Computed effects of paratope mutations in a nanobody directed at ribosomal protein uL22

The target was the large ribosomal subunit protein uL22 from the Cyanobacteriota/Melainabacteria group, shown here as a sequence that may be one domain of it. In bacteria, uL22 binds ribosomal RNA and helps line the tunnel through which new proteins leave.

Target sequence: MIKVKAQAKWIKISPRKLGRVLELVRGKLAVEALRLLGFMPQKGARILEKVVKSALANAKNNYKLGEGDLLVTEAYVNKGITMRRWQPRARGRIDPVKKRTSHVTVWVSPRPTPAPSEKGPATGQAKRKGKGAGKKRPKEEG

The site combined helical residues (Arg20, Glu23, Leu24, Glu32, Arg35, Leu36, Gly38, Phe39 and Arg46) with the loop residues Lys28, Met40 and Pro41. It therefore offered both charged groups and a hydrophobic surface. The binder was a nanobody, numbered sequentially along its chain.

Starting nanobody: QVQLQESGGGLVQAGGSLRLSCAASGNDFSRTDYGWYRQAPGKEREFVAAIILGGSTIYADSVKGRFTISRDNAKNTVYLQMNSLKPEDTAVYYCASGGRYYWGQGTQVTVSS

The predicted pose of the binder on its target:
């Protein structure tokens, strides 16, 4: 299966905050994920929108894949380095402040097309499990 | 030009239910995504729920299991069914379209103890 990735590194958002946004998009169609992310106000959602869009662009440009068929098959965050910043304090003190960073990776892949003909009919025919004969459905009902 | 008009707000006792409606016009309703947000006095507007093309939904953690977003393409209307209401749900509720691009005027929901 073709997998296409995009990443954003050194994001000034904690891995925990980004991880919560990632959970909402994992397993969804990439175009649906973008739409859902558009409703979320979090900074992590804006970053994920950019990463998902980049993954779709990579898939389209490099593999000629249609955007509508791409799933977010993997999405994860890794800890980046902790950056230190200066913060002035009273009485001439200057304290370093730790700022956590994250790297986010998104993979998109073409969705598997389910075989539409092999599922049992909804009209009361039993689903076939473990039977050796007579369960074939060469075509689904219309 | 998209226009959104919320309705269905009001006063309700804790544990009660309300259904909010958002009538949409000025675009192709069946091809547009919608969401609900709310804003309590003195607080920032927060996300409540969204429904997109294809029927996928997402909910804020604070409302999962109690609120249901739905749409009726024949009536060009988005709904928010709010069950098991709590005083913390008191806010002005806003309908939004196209992510956070278009907004309605809001409808007040007040949940009393």
């Amino acid at each position: 299966m073709i997998k296409v990735k995009a990443q954003a590194k050194w994001i000034k958002i904690s891995p925990r905050k980004l991880g919560r946004v990632l959970e909402l998009v994992r397993g969804k169609l990439a175009v649906e994920a973008l739409r859902l992310l558009g409703f979320m106000p979090q900074k992590g959602a804006r970053i994920l929108e950019k990463v998902v869009k980049s993954a779709l662009a990579n898939a389209k440009n490099n593999y000629k894949l249609g955007e509508g068929d791409l799933l977010v098959t993997e999405a994860y965050v890794n800890k980046g380095i902790t950056m230190r910043r200066w913060q002035p304090r009273a009485r001439g003190r200057i304290d370093p402040v730790k700022k956590r960073t994250s790297h986010v990776t998104v993979w998109v892949s073409p969705r598997p097309t389910p075989a539409p003909s092999e599922k049992g009919p909804a009209t009361g025919q039993a689903k076939r499990k473990g039977k050796g004969a007579g369960k074939k459905r060469p075509k689904e009902e219309g | 030009q998209v226009q959104l008009q919320e309705s269905g707000g009001g006063l309700v006792q804790a544990g009660g239910s309300l259904r909010l409606s958002c009538a949409a016009s000025g675009n192709d309703f069946s091809r547009t995504d919608y969401g609900w947000y709310r804003q309590a006095p003195g607080k920032e507007r927060e996300f409540v729920a969204a429904i997109i093309l294809g029927g996928s939904t997402i909910y804020a953690d604070s409302v999962k299991g109690r609120f249901t977003i739905s749409r009726d393409n024949a009536k060009n209307t988005v709904y928010l069914q709010m069950n098991s209401l709590k005083p913390e749900d008191t806010a002005v509720y806003y309908c939004a379209s196209g992510g956070r691009y278009y907004w309605g005027q809001g409808t007040q929901v007040t949940v009393s103890s």

Structures and binding outcomes alike were computed, and none was measured. In the starting model, nanobody framework residues Tyr37 and Phe47 packed against target Phe39, and the Tyr37 side chain also hydrogen-bonded to the backbone of Phe39. The CDRs supplied the other contacts. Every mutation below was in the nanobody, and each round was compared with the baseline, the best design so far.

1. The first round combined A96S and G99L, both in CDR3. Ala96 had lightly touched target Phe39, and Gly99 had lightly touched Gly38 and Phe39. Predicted binding was reduced, and the baseline was kept. The variant could not be placed reliably, so its new contacts are unknown. The extra bulk of leucine in place of glycine may have been hard to accommodate.

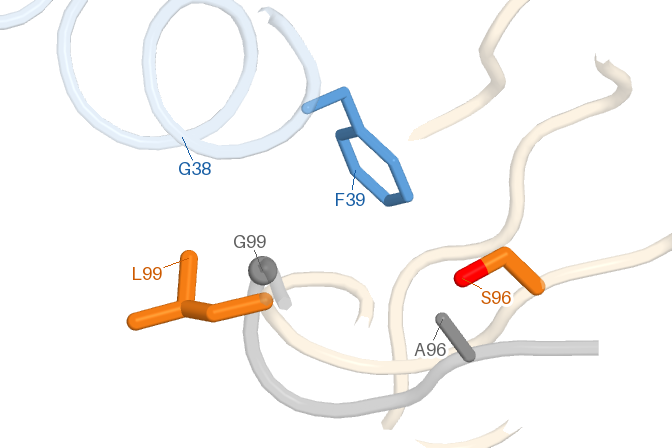
Close-up of A96S and G99L with target residues Gly38 and Phe39; the old side chains are gray, the new ones orange and the target's residues blue. These views use one predicted model apiece and draw its polar contacts as dashes; the discussion ignores those that don't recur across predictions.

2. R31I in CDR1 was paired with S56T in CDR2. Arg31 had no steady contact with the target, whereas Ser56 hydrogen-bonded to target Glu32. Predicted affinity was essentially unchanged, and the baseline stayed in place. Thr56 kept the hydrogen bond and added packing on Lys28, while Leu53 lost its packing on Arg35. Serine and threonine share a hydroxyl group, which probably explains why the bond survived.

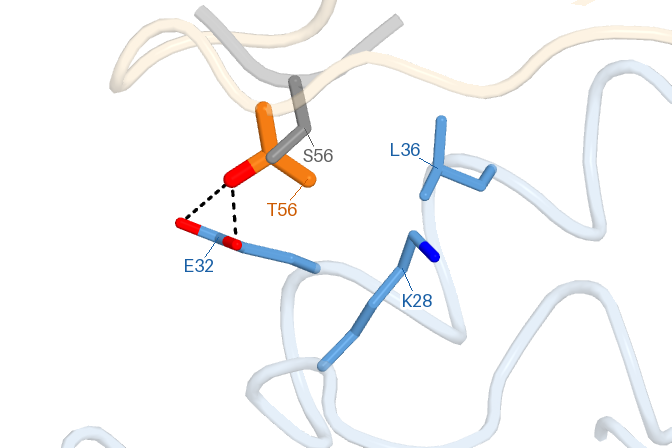
Close-up of S56T with target residues Lys28, Glu32 and Leu36.

3. This round joined D33Y in CDR1 to S56N in CDR2. Asp33 had formed a salt bridge with target Arg35 and packed on Arg35 and Phe39; Ser56 had hydrogen-bonded to Glu32. The pair reduced predicted binding, so the baseline did not change. No dependable pose was obtained. Tyrosine lacks the negative charge that had paired with Arg35, a likely contributor to the loss.

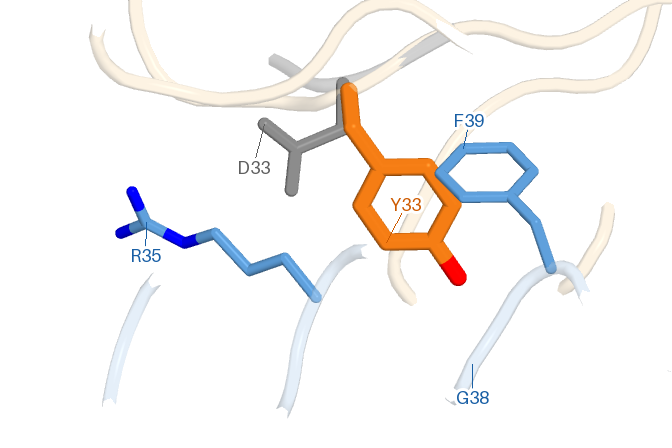
Close-up of D33Y, laid onto the earlier design's pose, with target residues Arg35, Gly38 and Phe39.

4. A50I in CDR2 and G99Q in CDR3 were tested together. Ala50 had packed on target Phe39, and Gly99 had made slight contact with Gly38 and Phe39. Predicted affinity decreased, and neither mutation was carried forward. The new contacts could not be modelled with confidence. Both replacements were larger than the originals, so crowding near Phe39 is a plausible cause.

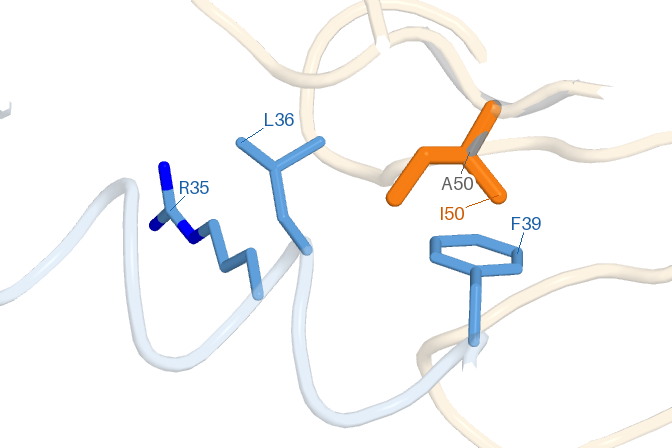
Close-up of A50I, laid onto the earlier design's pose, with target residues Arg35, Leu36 and Phe39.

5. Three mutations were made at once: I52V and S56M in CDR2, and G98R in CDR3. Ile52 had packed on target Glu32, Arg35 and Leu36, Ser56 had hydrogen-bonded to Glu32, and Gly98 had grazed Phe39. With all three present, predicted binding was reduced, and the baseline was retained. The model did not settle on a trustworthy arrangement. Replacing glycine with the much larger arginine may have disturbed the fit.

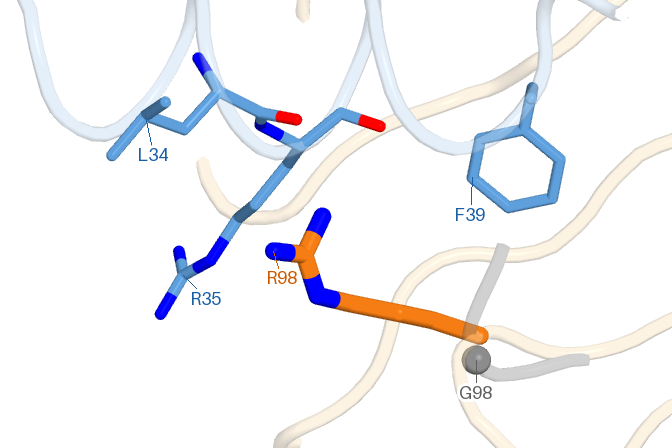
Close-up of G98R, laid onto the earlier design's pose, with target residues Leu34, Arg35 and Phe39.

6. The next set was Y34M in CDR1, A50Y in CDR2 and R100Y in CDR3. Tyr34 had touched target Phe39 only lightly, and Ala50 had packed on it. The Arg100 side chain had hydrogen-bonded to the backbone of Gly38 and packed on Phe39, although it lay near the like-charged Arg46. Predicted affinity decreased, leaving the baseline as it was. The variant's contacts remained unresolved. Tyrosine is far bulkier than alanine, which may have counted against it at position 50.

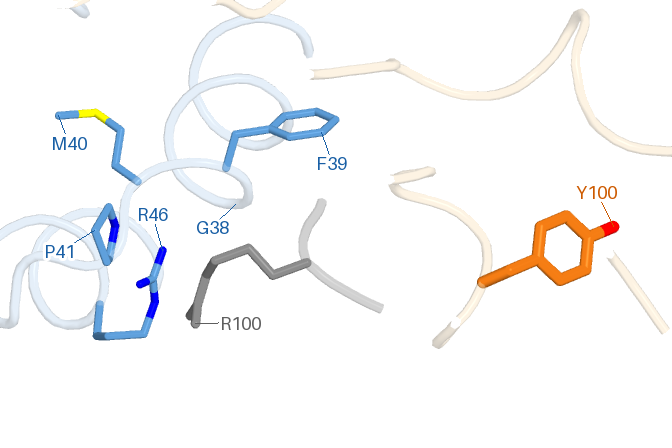
Close-up of R100Y, laid onto the earlier design's pose, with target residues Gly38, Phe39, Met40, Pro41 and Arg46.

7. L53K in CDR2 was combined with G99L and R100I in CDR3. Leu53 had packed on target Arg35, Gly99 had lightly met Gly38 and Phe39, and Arg100 had made the contacts described in the previous round. Predicted binding was reduced, and the baseline held. No firm interface could be assigned. Lysine at position 53 would have placed a positive charge near the positively charged Arg35, a probable disadvantage.

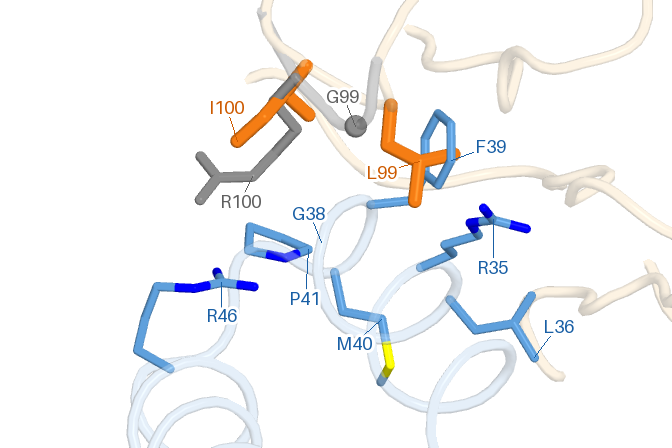
Close-up of G99L and R100I, laid onto the earlier design's pose, with target residues Arg35, Leu36, Gly38, Phe39, Met40, Pro41 and Arg46.

8. Here G35P in CDR1, L53W in CDR2 and R100N in CDR3 were introduced together. Gly35 had brushed target Phe39, Leu53 had packed on Arg35, and Arg100 had bonded to the Gly38 backbone and packed on Phe39. The combination lowered predicted affinity and was set aside. Its pose was too uncertain to interpret. Asparagine is much shorter than arginine and may not have preserved both Arg100 contacts.

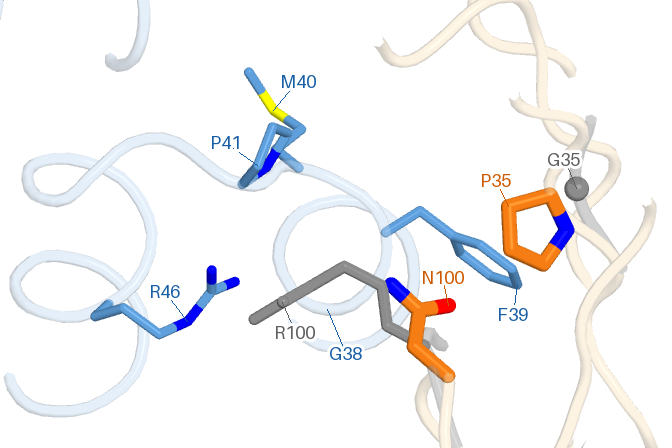
Close-up of G35P and R100N, laid onto the earlier design's pose, with target residues Gly38, Phe39, Met40, Pro41 and Arg46.

9. Two CDR1 mutations, D33E and Y34L, made up this round. Asp33 had supplied the salt bridge to target Arg35 and packing on Arg35 and Phe39, while Tyr34 had touched Phe39 lightly. Predicted binding was reduced, and the baseline was unaltered. The variant's contacts could not be established. Glutamate keeps the negative charge, so charge alone was apparently not enough in this pairing.

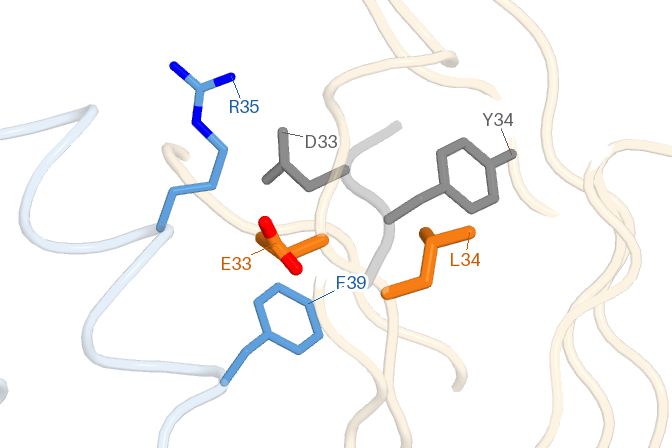
Close-up of D33E and Y34L with target residues Arg35 and Phe39.

10. D33K and G35F in CDR1 were joined by S56Q in CDR2. The residues replaced were Asp33, with its salt bridge to target Arg35, Gly35, with a slight contact to Phe39, and Ser56, with a hydrogen bond to Glu32. Predicted affinity decreased, and the baseline persisted. No pose was reliable enough to describe. Lysine reverses the charge of Asp33 and would be expected to repel Arg35.

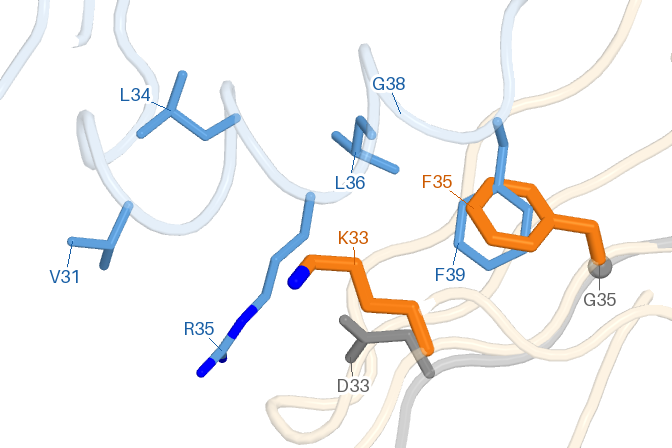
Close-up of D33K and G35F, laid onto the earlier design's pose, with target residues Val31, Leu34, Arg35, Leu36, Gly38 and Phe39.

11. I52L and I58A, both in CDR2, were made together. Ile52 had packed on target Glu32, Arg35 and Leu36, and Ile58 on Leu24 and Leu36. Predicted binding was improved, and the double mutant became the new baseline. Leu52 kept all three contacts, whereas Ala58 kept only Leu36. The pose shifted: Phe47 gained packing on Met40, and Leu53 lost its packing on Arg35. The added hydrophobic contact with Met40 may have helped offset what was lost.

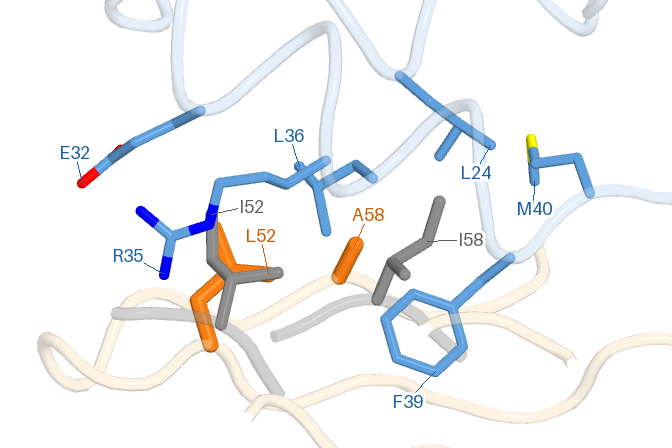
Close-up of I52L and I58A with target residues Leu24, Glu32, Arg35, Leu36, Phe39 and Met40.

12. From the new baseline, L52W was paired with G54S in CDR2. Leu52 had packed on target Glu32, Arg35 and Leu36, and Gly54 had made a marginal contact with Arg35. Predicted affinity decreased sharply, so both mutations were dropped. The computed pose was not dependable. The large tryptophan ring system may not have fitted where leucine had.

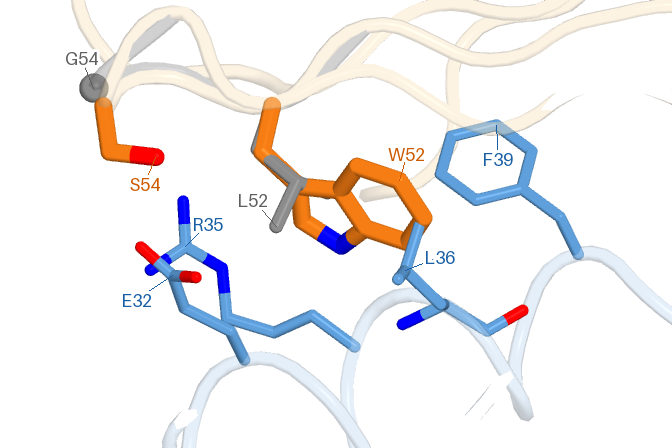
Close-up of L52W and G54S, laid onto the earlier design's pose, with target residues Glu32, Arg35, Leu36 and Phe39.

13. L53S and G54T changed two neighboring CDR2 positions. After the earlier pose shift, Leu53 and Gly54 each had only slight contact with target Arg35. Predicted binding was improved, and both mutations entered the baseline. Ser53 hydrogen-bonded to Arg35, while Thr54 hydrogen-bonded to Glu32 and packed on it; Arg100 lost packing on Met40. Small polar side chains probably suited these charged target residues better.

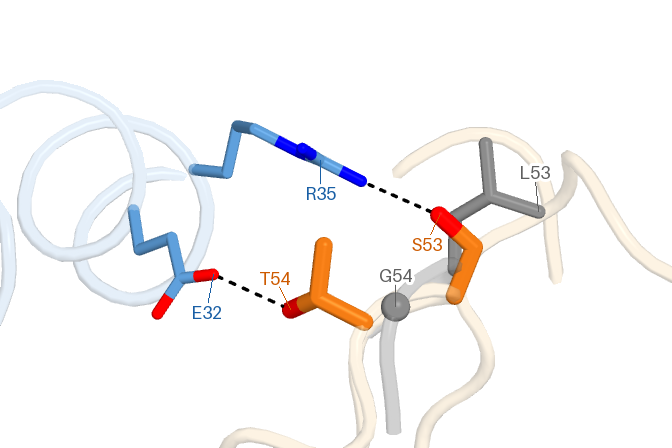
Close-up of L53S and G54T with target residues Glu32 and Arg35.

14. R31P in CDR1, S56V in CDR2 and Y101K in CDR3 were combined. Neither Arg31 nor Tyr101 had a steady target contact; Ser56 had hydrogen-bonded to target Glu32. Predicted affinity increased, and all three mutations were carried forward. Val56 packed on Lys28 and Glu32, Pro31 and Lys101 made no steady contact, and Thr54 lost its packing on Glu32. The contacts do not show which mutation was responsible.

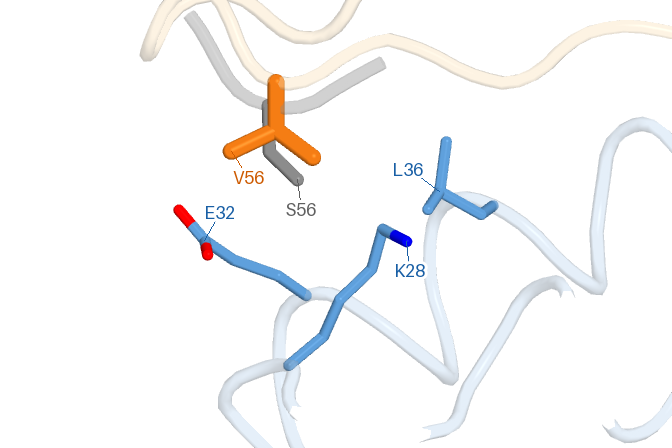
Close-up of S56V with target residues Lys28, Glu32 and Leu36.

15. CDR3 was revisited with A96T and G99Y. In the baseline, both Ala96 and Gly99 had touched target Phe39 only lightly. Predicted binding was reduced, and the baseline remained in force. Even so, Thr96 packed on Phe39, Tyr99 packed on Arg35, Gly38 and Phe39, and Tyr37 gained packing on Pro41. The contacts alone do not explain the decline.

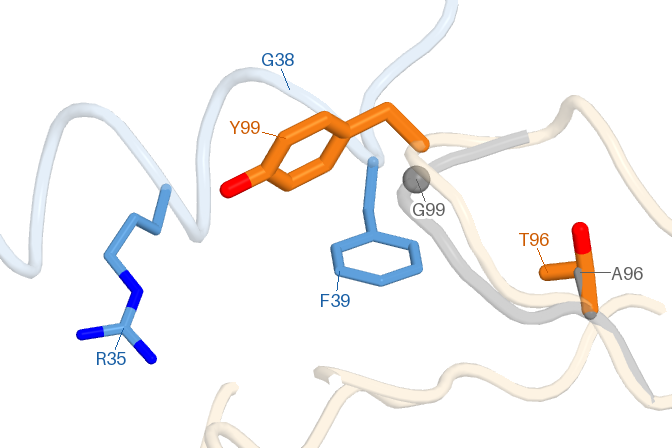
Close-up of A96T and G99Y, with the old binder laid onto the new pose, and target residues Arg35, Gly38 and Phe39.

16. The CDR2 mutations L52V, S53L and V56M were made together. Leu52 had packed on target Glu32, Arg35 and Leu36, Ser53 had hydrogen-bonded to Arg35, and Val56 had packed on Lys28 and Glu32. Predicted affinity fell by a large margin, and the baseline stood. Val52 packed only on Leu36, and Leu53 had no steady contact. Met56 added Leu36 to its contacts, Asp33 packed on Arg35, and Thr54 packed on Glu32. The smaller valine and the nonpolar Leu53 may have cost more than these gains returned.

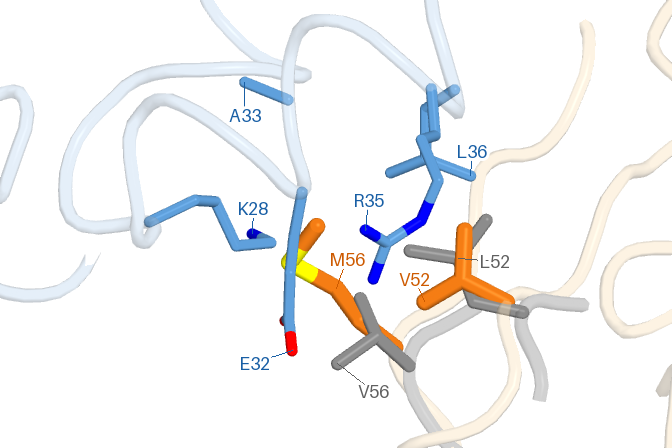
Close-up of L52V and V56M with target residues Lys28, Glu32, Ala33, Arg35 and Leu36.

The best design overall was therefore the baseline set in round 14, which carried R31P, I52L, L53S, G54T, S56V, I58A and Y101K. Its predicted binding was far better than that of the starting nanobody, although confidence in the modelled interface was only moderate.

Final nanobody: QVQLQESGGGLVQAGGSLRLSCAASGNDFSPTDYGWYRQAPGKEREFVAAILSTGVTAYADSVKGRFTISRDNAKNTVYLQMNSLKPEDTAVYYCASGGRKYWGQGTQVTVSS

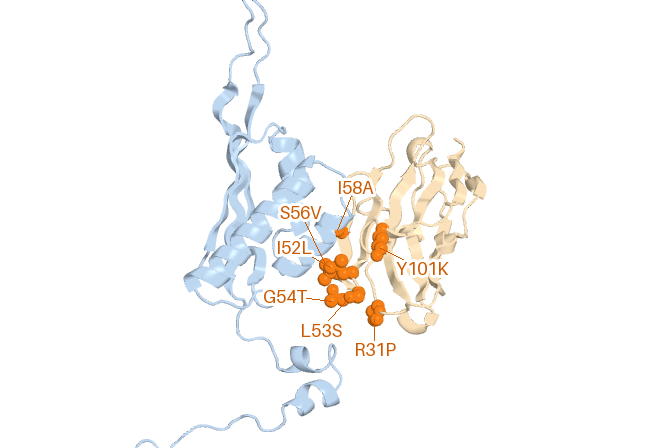
The whole final complex, with the target pale blue, the binder pale orange and the side chains that differ from the start shown as orange spheres.

Taken together, the predictions favored a binder that surrounds target Phe39 while answering the charges of Arg35 and Glu32. Tyr37, Phe47 and Ala50 packed on Phe39 in the final model. The two aromatic residues were never varied, so their importance is inferred from contacts alone. At position 50, small alanine was favored over isoleucine and tyrosine. Position 33 favored aspartate, which paired with Arg35; tyrosine, glutamate and lysine all appeared in weaker predicted combinations. Arg100 was likewise favored over tyrosine, isoleucine and asparagine, despite its proximity to Arg46.

In CDR2, position 52 favored leucine, a mid-sized hydrophobic residue, over valine or tryptophan. Positions 53 and 54 favored small polar residues, serine and threonine, facing Arg35 and Glu32, although G54S failed to help alongside L52W. Position 56 tolerated threonine and did best with valine, and alanine sufficed at position 58. The predictions advise against enlarging Ala96, Gly98 or Gly99, even where this adds contacts. Every round changed several residues at once, so these preferences belong to combinations and remain provisional for any single mutation.